The target is the acyl carrier protein of Cyclobacterium xiamenense. The site is mostly helical, with exposed methionine and leucine side chains among polar and charged ones.

Target sequence: MGLQRQPMESKFIAIIGYVLELEEQTLELSDRFDAFPEWDSMAQLTLMSELKEKFAFAIEASELRSVETLGELYRRIQAETPKY

Starting design, a 93-residue minibinder: MSIEEKEERLRKLQDEIVEILEKKHLPSEEARELIRFLKDFYKLLKKIVSGEEGDDENLKKLKAFKRIFREEYGDIDPEISEIFEKMVEVALQ

Folding the sequences together gives this model.
Amino acid sequence: MGLQRQPMESKFIAIIGYVLELEEQTLELSDRFDAFPEWDSMAQLTLMSELKEKFAFAIEASELRSVETLGELYRRIQAETPKY
Amino acid sequence: MSIEEKEERLRKLQDEIVEILEKKHLPSEEARELIRFLKDFYKLLKKIVSGEEGDDENLKKLKAFKRIFREEYGDIDPEISEIFEKMVEVALQ
């Protein structure tokens, strides 16, 4: 594998893997949430809780459901997460 | 009750718990711990309903989940407690 992930991206992907119960190496930022049968209401609540804890990033359930891809969510987190 | 019917009932009960949790203003750490506990609980119940191998071990794990819920989370919300017990009942039918 020639792909290198940024530490922040790796942290995000680890959270997604936990939430969806999938191995991290199977996940790409281009993946759609709705392609995962594990993406149910509990997964959404879990992700909201993990993002608040790990990134200090708050998102409402209705807004989270409107996000299409992992990368779209990741970019929103990047935009709202100060680098400190 | 068929496996499919049990799974549908469990999914609806899980949605009810999620709705209650979205409305509560629990401290972030307490909410995170309970959410993780309920995620693992639901995963176990699906294994029990599907009849996967290791049923004796899964039933031992279920007994542990029931004890932990009563000891750690039983006072959070009586509606959550009622739904938790219903989910156990559905899984064991």

All structures and binding effects described here are computed predictions, not measurements.

## Variant 1

Is the binder with P27->F predicted to bind better than the starting design, worse, or the same? Far better. The loop proline has no lasting contact with the target, whereas phenylalanine lies against target M48, K52 and A58. The gain could come from this packing or from freeing the loop of proline's rigidity. This becomes the best design so far.

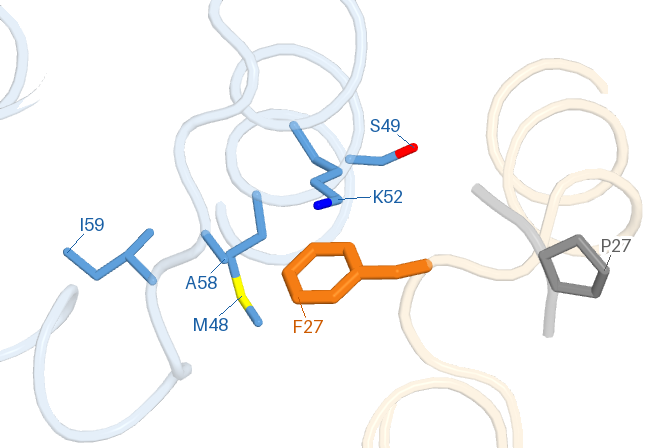
P27->F near target M48, S49, K52, A58 and I59, with the old binder overlaid on the new pose, the old side chain gray, the new one orange and target residues blue. Here and below, any dashes link polar atoms that lie close in one sampled model; the discussion ignores those that don't recur across predictions.

## Variant 2

Would the binder be expected to bind better or worse after S2->N? Neither, it should be similar. Both residues lack a stable target contact from this loop position, and S2 stays.

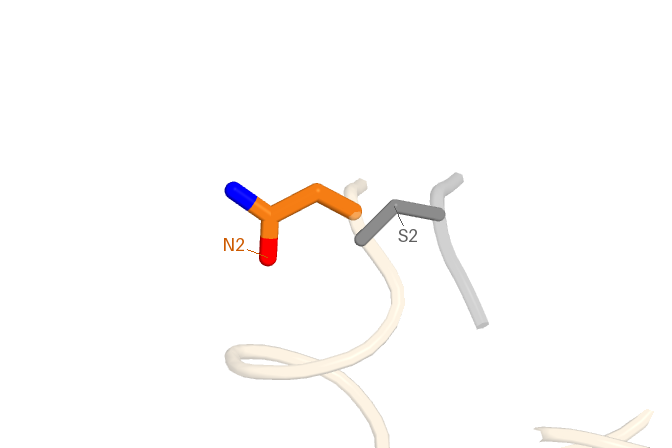
S2->N, with no target residue near enough to draw.

## Variant 3

What's the likely effect of Q14->A? A predicted gain in binding. Glutamine in the binder's first helix rests on target M42, while alanine only grazes S41 and M42. A smaller residue may let the helices settle differently: binder R36 gains packing with target Y18, and binder K39 with target V19 and T46, although F27 loses some contacts. The substitution is kept.

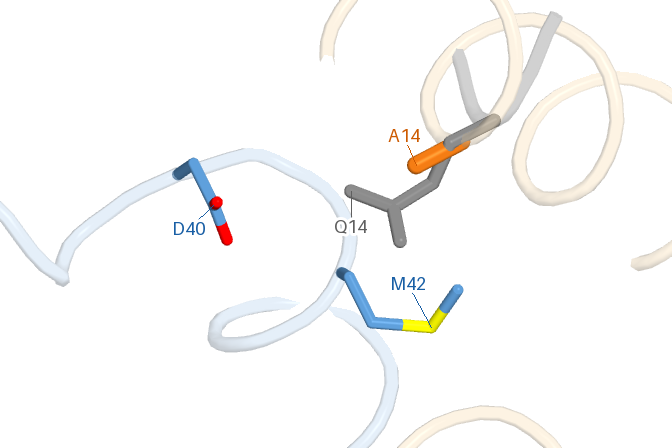
Q14->A beside target D40 and M42.

## Variant 4

Is the P78->A variant better, worse, or the same as the best design so far? The same, by prediction. Neither residue engages the target from the binder's fourth helix, so the result is unsurprising. P78 stays.

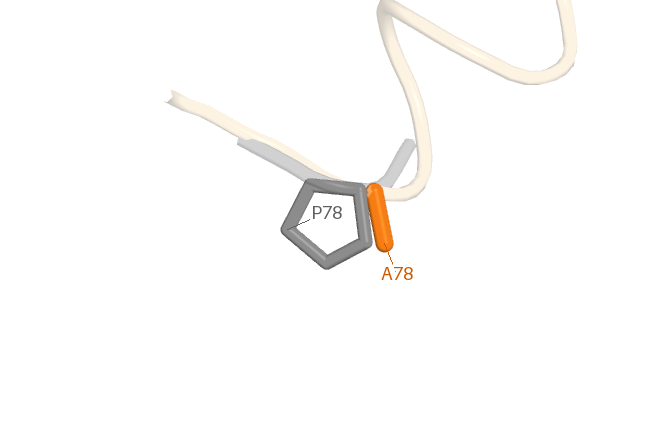
P78->A, with no target residue in drawing range.

## Variant 5

Would binding be better or worse after Y42->K? Neither, it is expected to be similar. Tyrosine in the binder's second helix hydrogen-bonds to target D40 and touches target M42. Lysine trades both for a salt bridge to that aspartate, apparently an even exchange. Y42 stays.

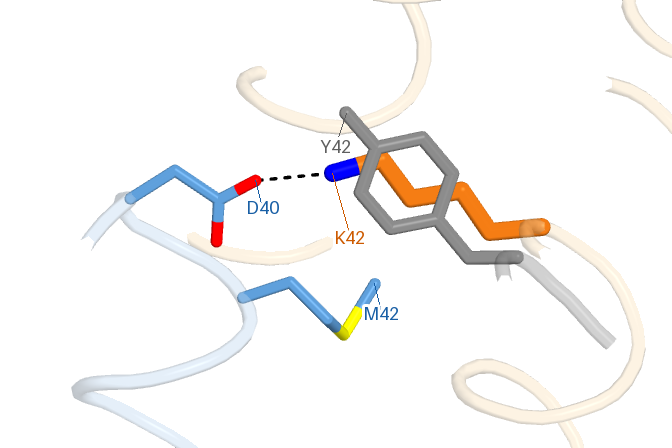
Y42->K beside target D40 and M42.

## Variant 6

What's the likely effect of L21->I, E29->P and R32->I together? A gain in predicted binding. Binder I21 keeps the contact with target L45, and loop position 29 stays out of the interface. In the second helix, I32 gives up arginine's salt bridge to target E53 and sits against target S49. Binder E22 now meets target M48, and F27 regains target K52 and A58. The fit may be closer, but no single substitution can take the credit. All three are carried forward.

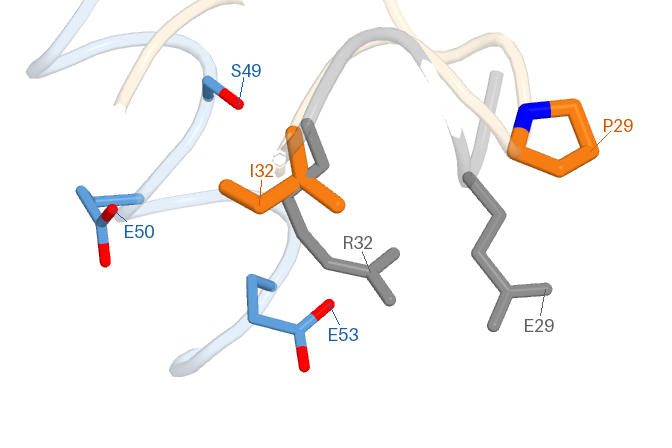
R32->I and E29->P, with target S49, E50 and E53.

## Variant 7

Is a variant with V18->A, E22->K and I35->E better, worse, or the same? Far worse, as modelled. Binder A18 no longer reaches target L45, and K22 leaves target M48 and sits near the like charge of target R65. Binder E35 hydrogen-bonds to target S49 but puts a carboxylate against nonpolar L45. Any of these could hurt, and none is kept.

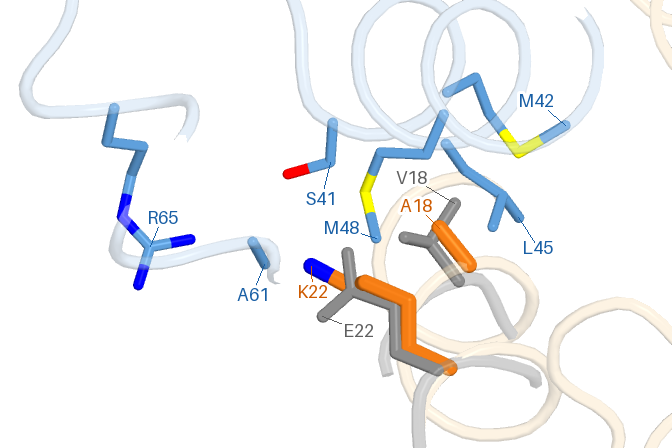
V18->A and E22->K, with target S41, M42, L45, M48, A61 and R65.

## Variant 8

Would the binder do better or worse after D15->S, I17->Y and K43->D? Much worse, the prediction says. Binder Y17 adds packing with target M42, but S15 loses the hydrogen bond to target S41, and D43 turns a salt bridge with target E21 into a meeting of negative charges. The polar losses plausibly outweigh the added packing, and the variant is dropped.

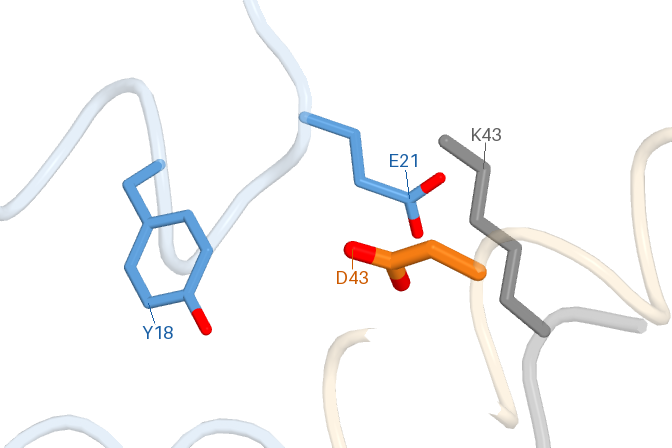
K43->D near target Y18 and E21.

## Variant 9

What's the likely effect of D15->Q, V18->I and F27->Y? No real change is predicted. Binder Q15 loses the hydrogen bond to target S41, I18 keeps valine's partners, and Y27 adds a hydrogen bond to the backbone of target I59. These effects may be small or may cancel. The best design so far stands.

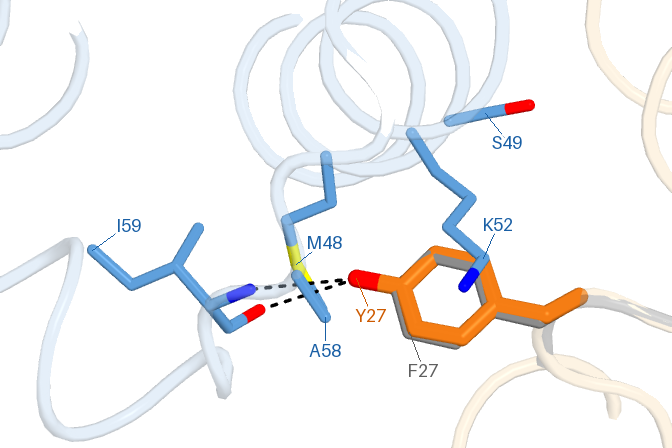
F27->Y with target M48, S49, K52, A58 and I59.

## Variant 10

Is the F27->R variant better, worse, or the same for binding? About the same, as computed. Arginine gives up the ring's packing with target K52 and A58, while binder K46 gains a salt bridge to target E21. New contacts elsewhere may compensate, or the earlier gain at this position may owe more to removing proline than to adding a ring. F27 stays.

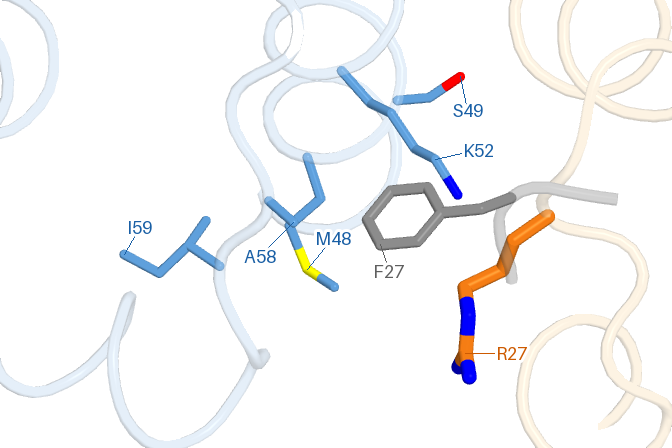
F27->R with target M48, S49, K52, A58 and I59.

## Variant 11

Would binding be better or worse after V18->N, E22->D and K39->N? Far worse, by prediction. Binder N18 places a polar amide against target M42 and L45, and the shorter D22 misses target M48. Binder N39 hydrogen-bonds to target Y18 and T46, but loses lysine's packing with Y18 and V19 and its salt bridge to E21. Poorer nonpolar contact is a possible cause, though the three effects cannot be separated. None is kept.

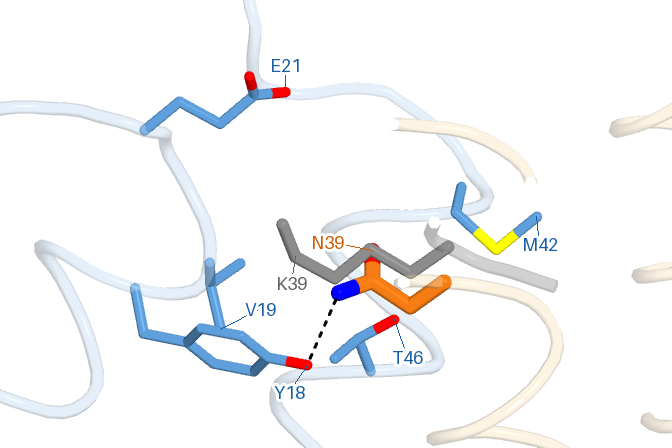
K39->N among target Y18, V19, E21, M42 and T46.

## Variant 12

What's the likely effect of D15->K, E22->W and R36->N? A large loss in predicted binding. The tryptophan spreads over target Q44, L45, M48, A61 and R65. However, binder K15 loses the hydrogen bond to target S41, and N36 swaps the salt bridge with target E50 for a hydrogen bond to target Y18. Broader contact at one position evidently does not ensure a better design, and the variant is set aside.

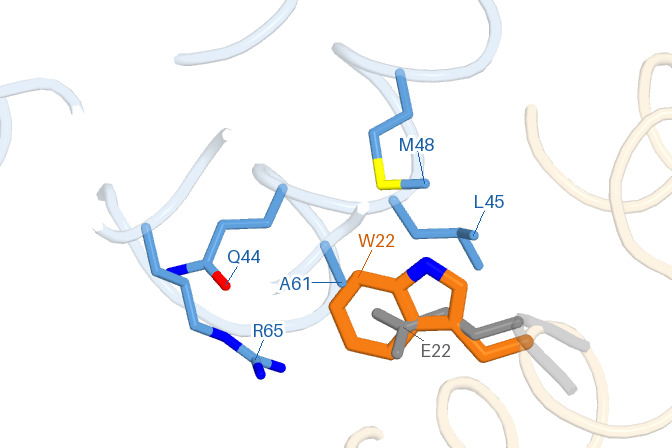
E22->W with target Q44, L45, M48, A61 and R65.

## Variant 13

Is R36->L better, worse, or the same as the best design so far? Worse, as modelled. Arginine in the binder's second helix pairs with target E50, despite the nearby positive charge of target K54. Leucine leans on target Y18 instead, which suggests the salt bridge is worth more than that packing. R36 stays.

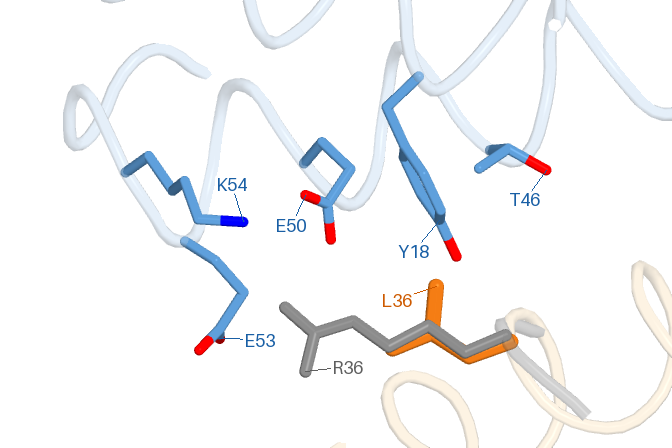
R36->L with target Y18, T46, E50, E53 and K54.

## Variant 14

Would the binder bind better or worse after K39->V? Far worse, according to the prediction. From the second helix, lysine runs along target Y18, V19 and T46, hydrogen-bonds to the Y18 backbone and pairs with E21. Short, branched valine touches only target M42 and T46. Lost reach or lost charge could explain this, and K39 stays.

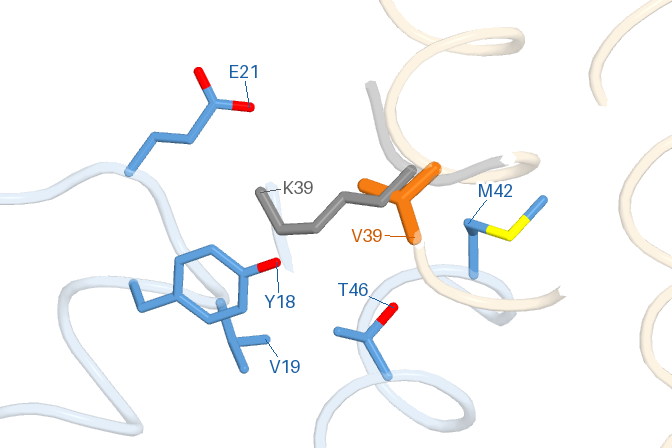
K39->V among target Y18, V19, E21, M42 and T46.

## Variant 15

What's the likely effect of K39->M? No real change in computed binding. Methionine forms no salt bridge, yet it covers target Y18, V19, M42 and T46. Set beside valine and asparagine, it suggests that a long side chain able to lie against target Y18 matters more than charge. The substitution is not adopted.

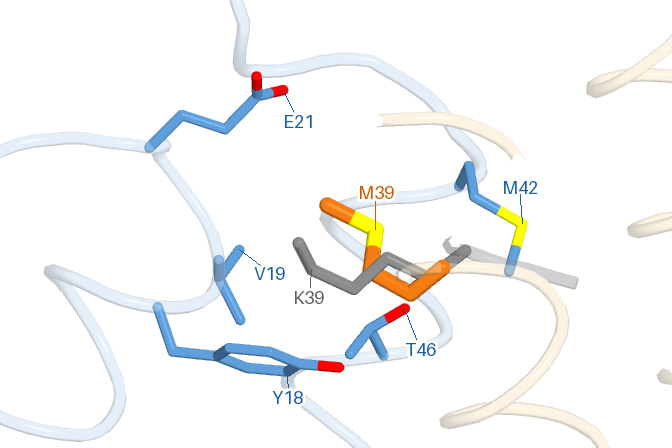
K39->M among target Y18, V19, E21, M42 and T46.

## Variant 16

Is the Y42->F variant better, worse, or the same? It is predicted to be about the same. Both rings rest against target M42, so the tyrosine hydroxyl seems dispensable. The binder keeps Y42.

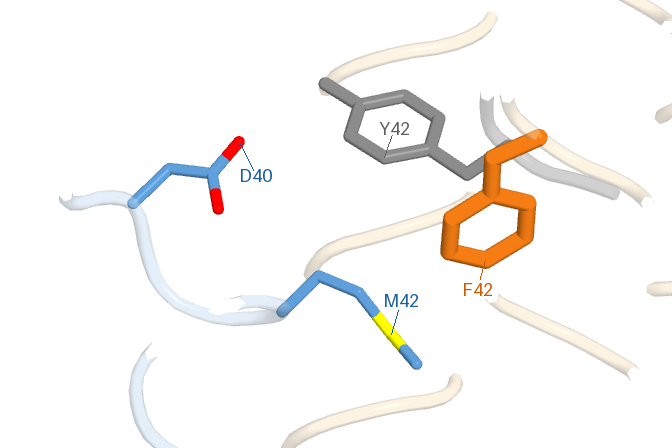
Y42->F beside target D40 and M42.

## Variant 17

Would binding be better or worse after I17->M, R36->N and K43->N? It is expected to be worse. Binder position 17 loses only a glancing contact with target M42. The asparagines replace salt bridges to target E50 and E21 with hydrogen bonds to target Y18 and E21. This fits a preference for positive partners at those glutamates, without isolating either. The variant is dropped.

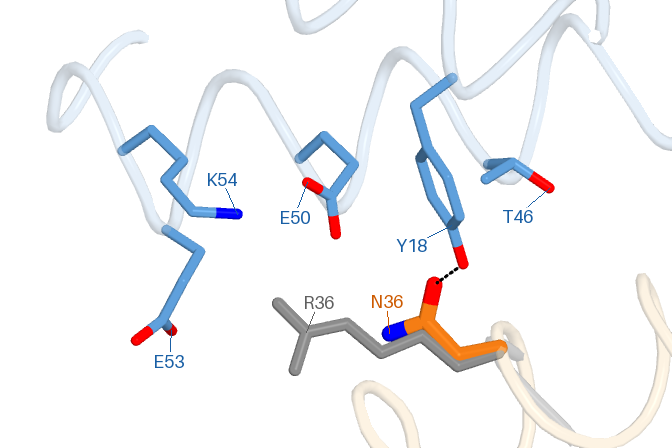
R36->N with target Y18, T46, E50, E53 and K54.

## Variant 18

What's the likely effect of L38->F? Predicted binding hardly changes. Either side chain meets target M42 from the binder's second helix, so the extra bulk seems tolerated but brings no advantage. L38 stays.

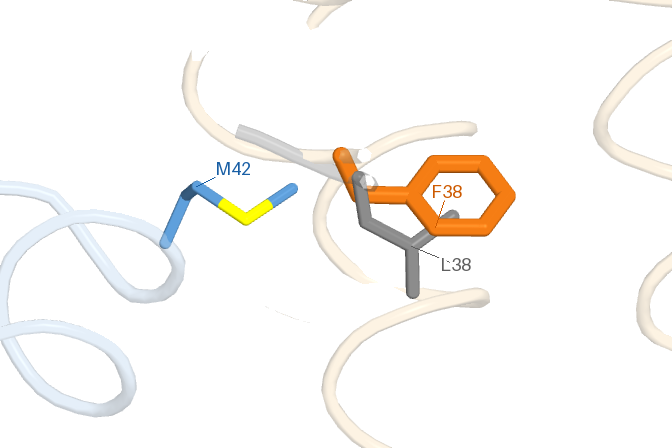
L38->F beside target M42.

## The resulting design

The best design overall is variant 6, which carries Q14->A, L21->I, P27->F, E29->P and R32->I. It is predicted to bind far better than the start, and its interface is modelled with confidence.

Final sequence: MSIEEKEERLRKLADEIVEIIEKKHLFSPEAIELIRFLKDFYKLLKKIVSGEEGDDENLKKLKAFKRIFREEYGDIDPEISEIFEKMVEVALQ

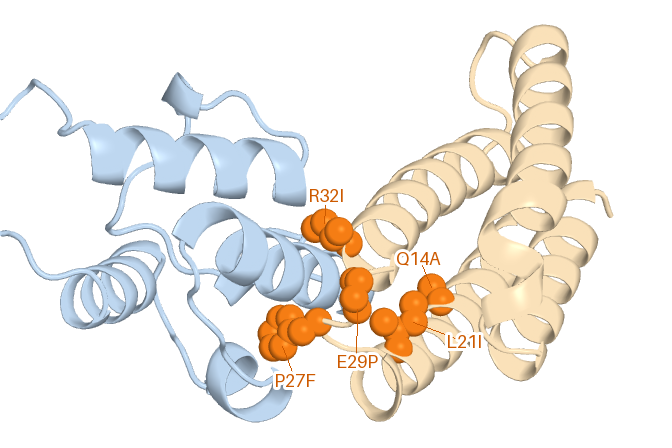
The whole final complex, with the target pale blue, the binder pale orange and side chains that differ from the start as orange spheres.

## What this target wants

The predictions favor a nonpolar center over target M42, L45 and T46, supplied by binder V18, I21, I35 and L38, with I32 against target S49 and a small residue at binder position 14. Binder position 39 appears to need a long side chain, lysine or methionine, that lies against target Y18. At binder position 27, phenylalanine does far better than proline, though arginine serves about as well in the later design. Binder position 42 accepts tyrosine, phenylalanine or lysine.

Around this center, the predictions favor binder R36 opposite target E50 and, less certainly, binder K43 opposite target E21. They argue against valine at binder position 39 and leucine at 36. On the weaker evidence of combined substitutions, they also discourage small or polar residues at binder position 18, a negative charge at 35, and like charges facing target E21 or R65.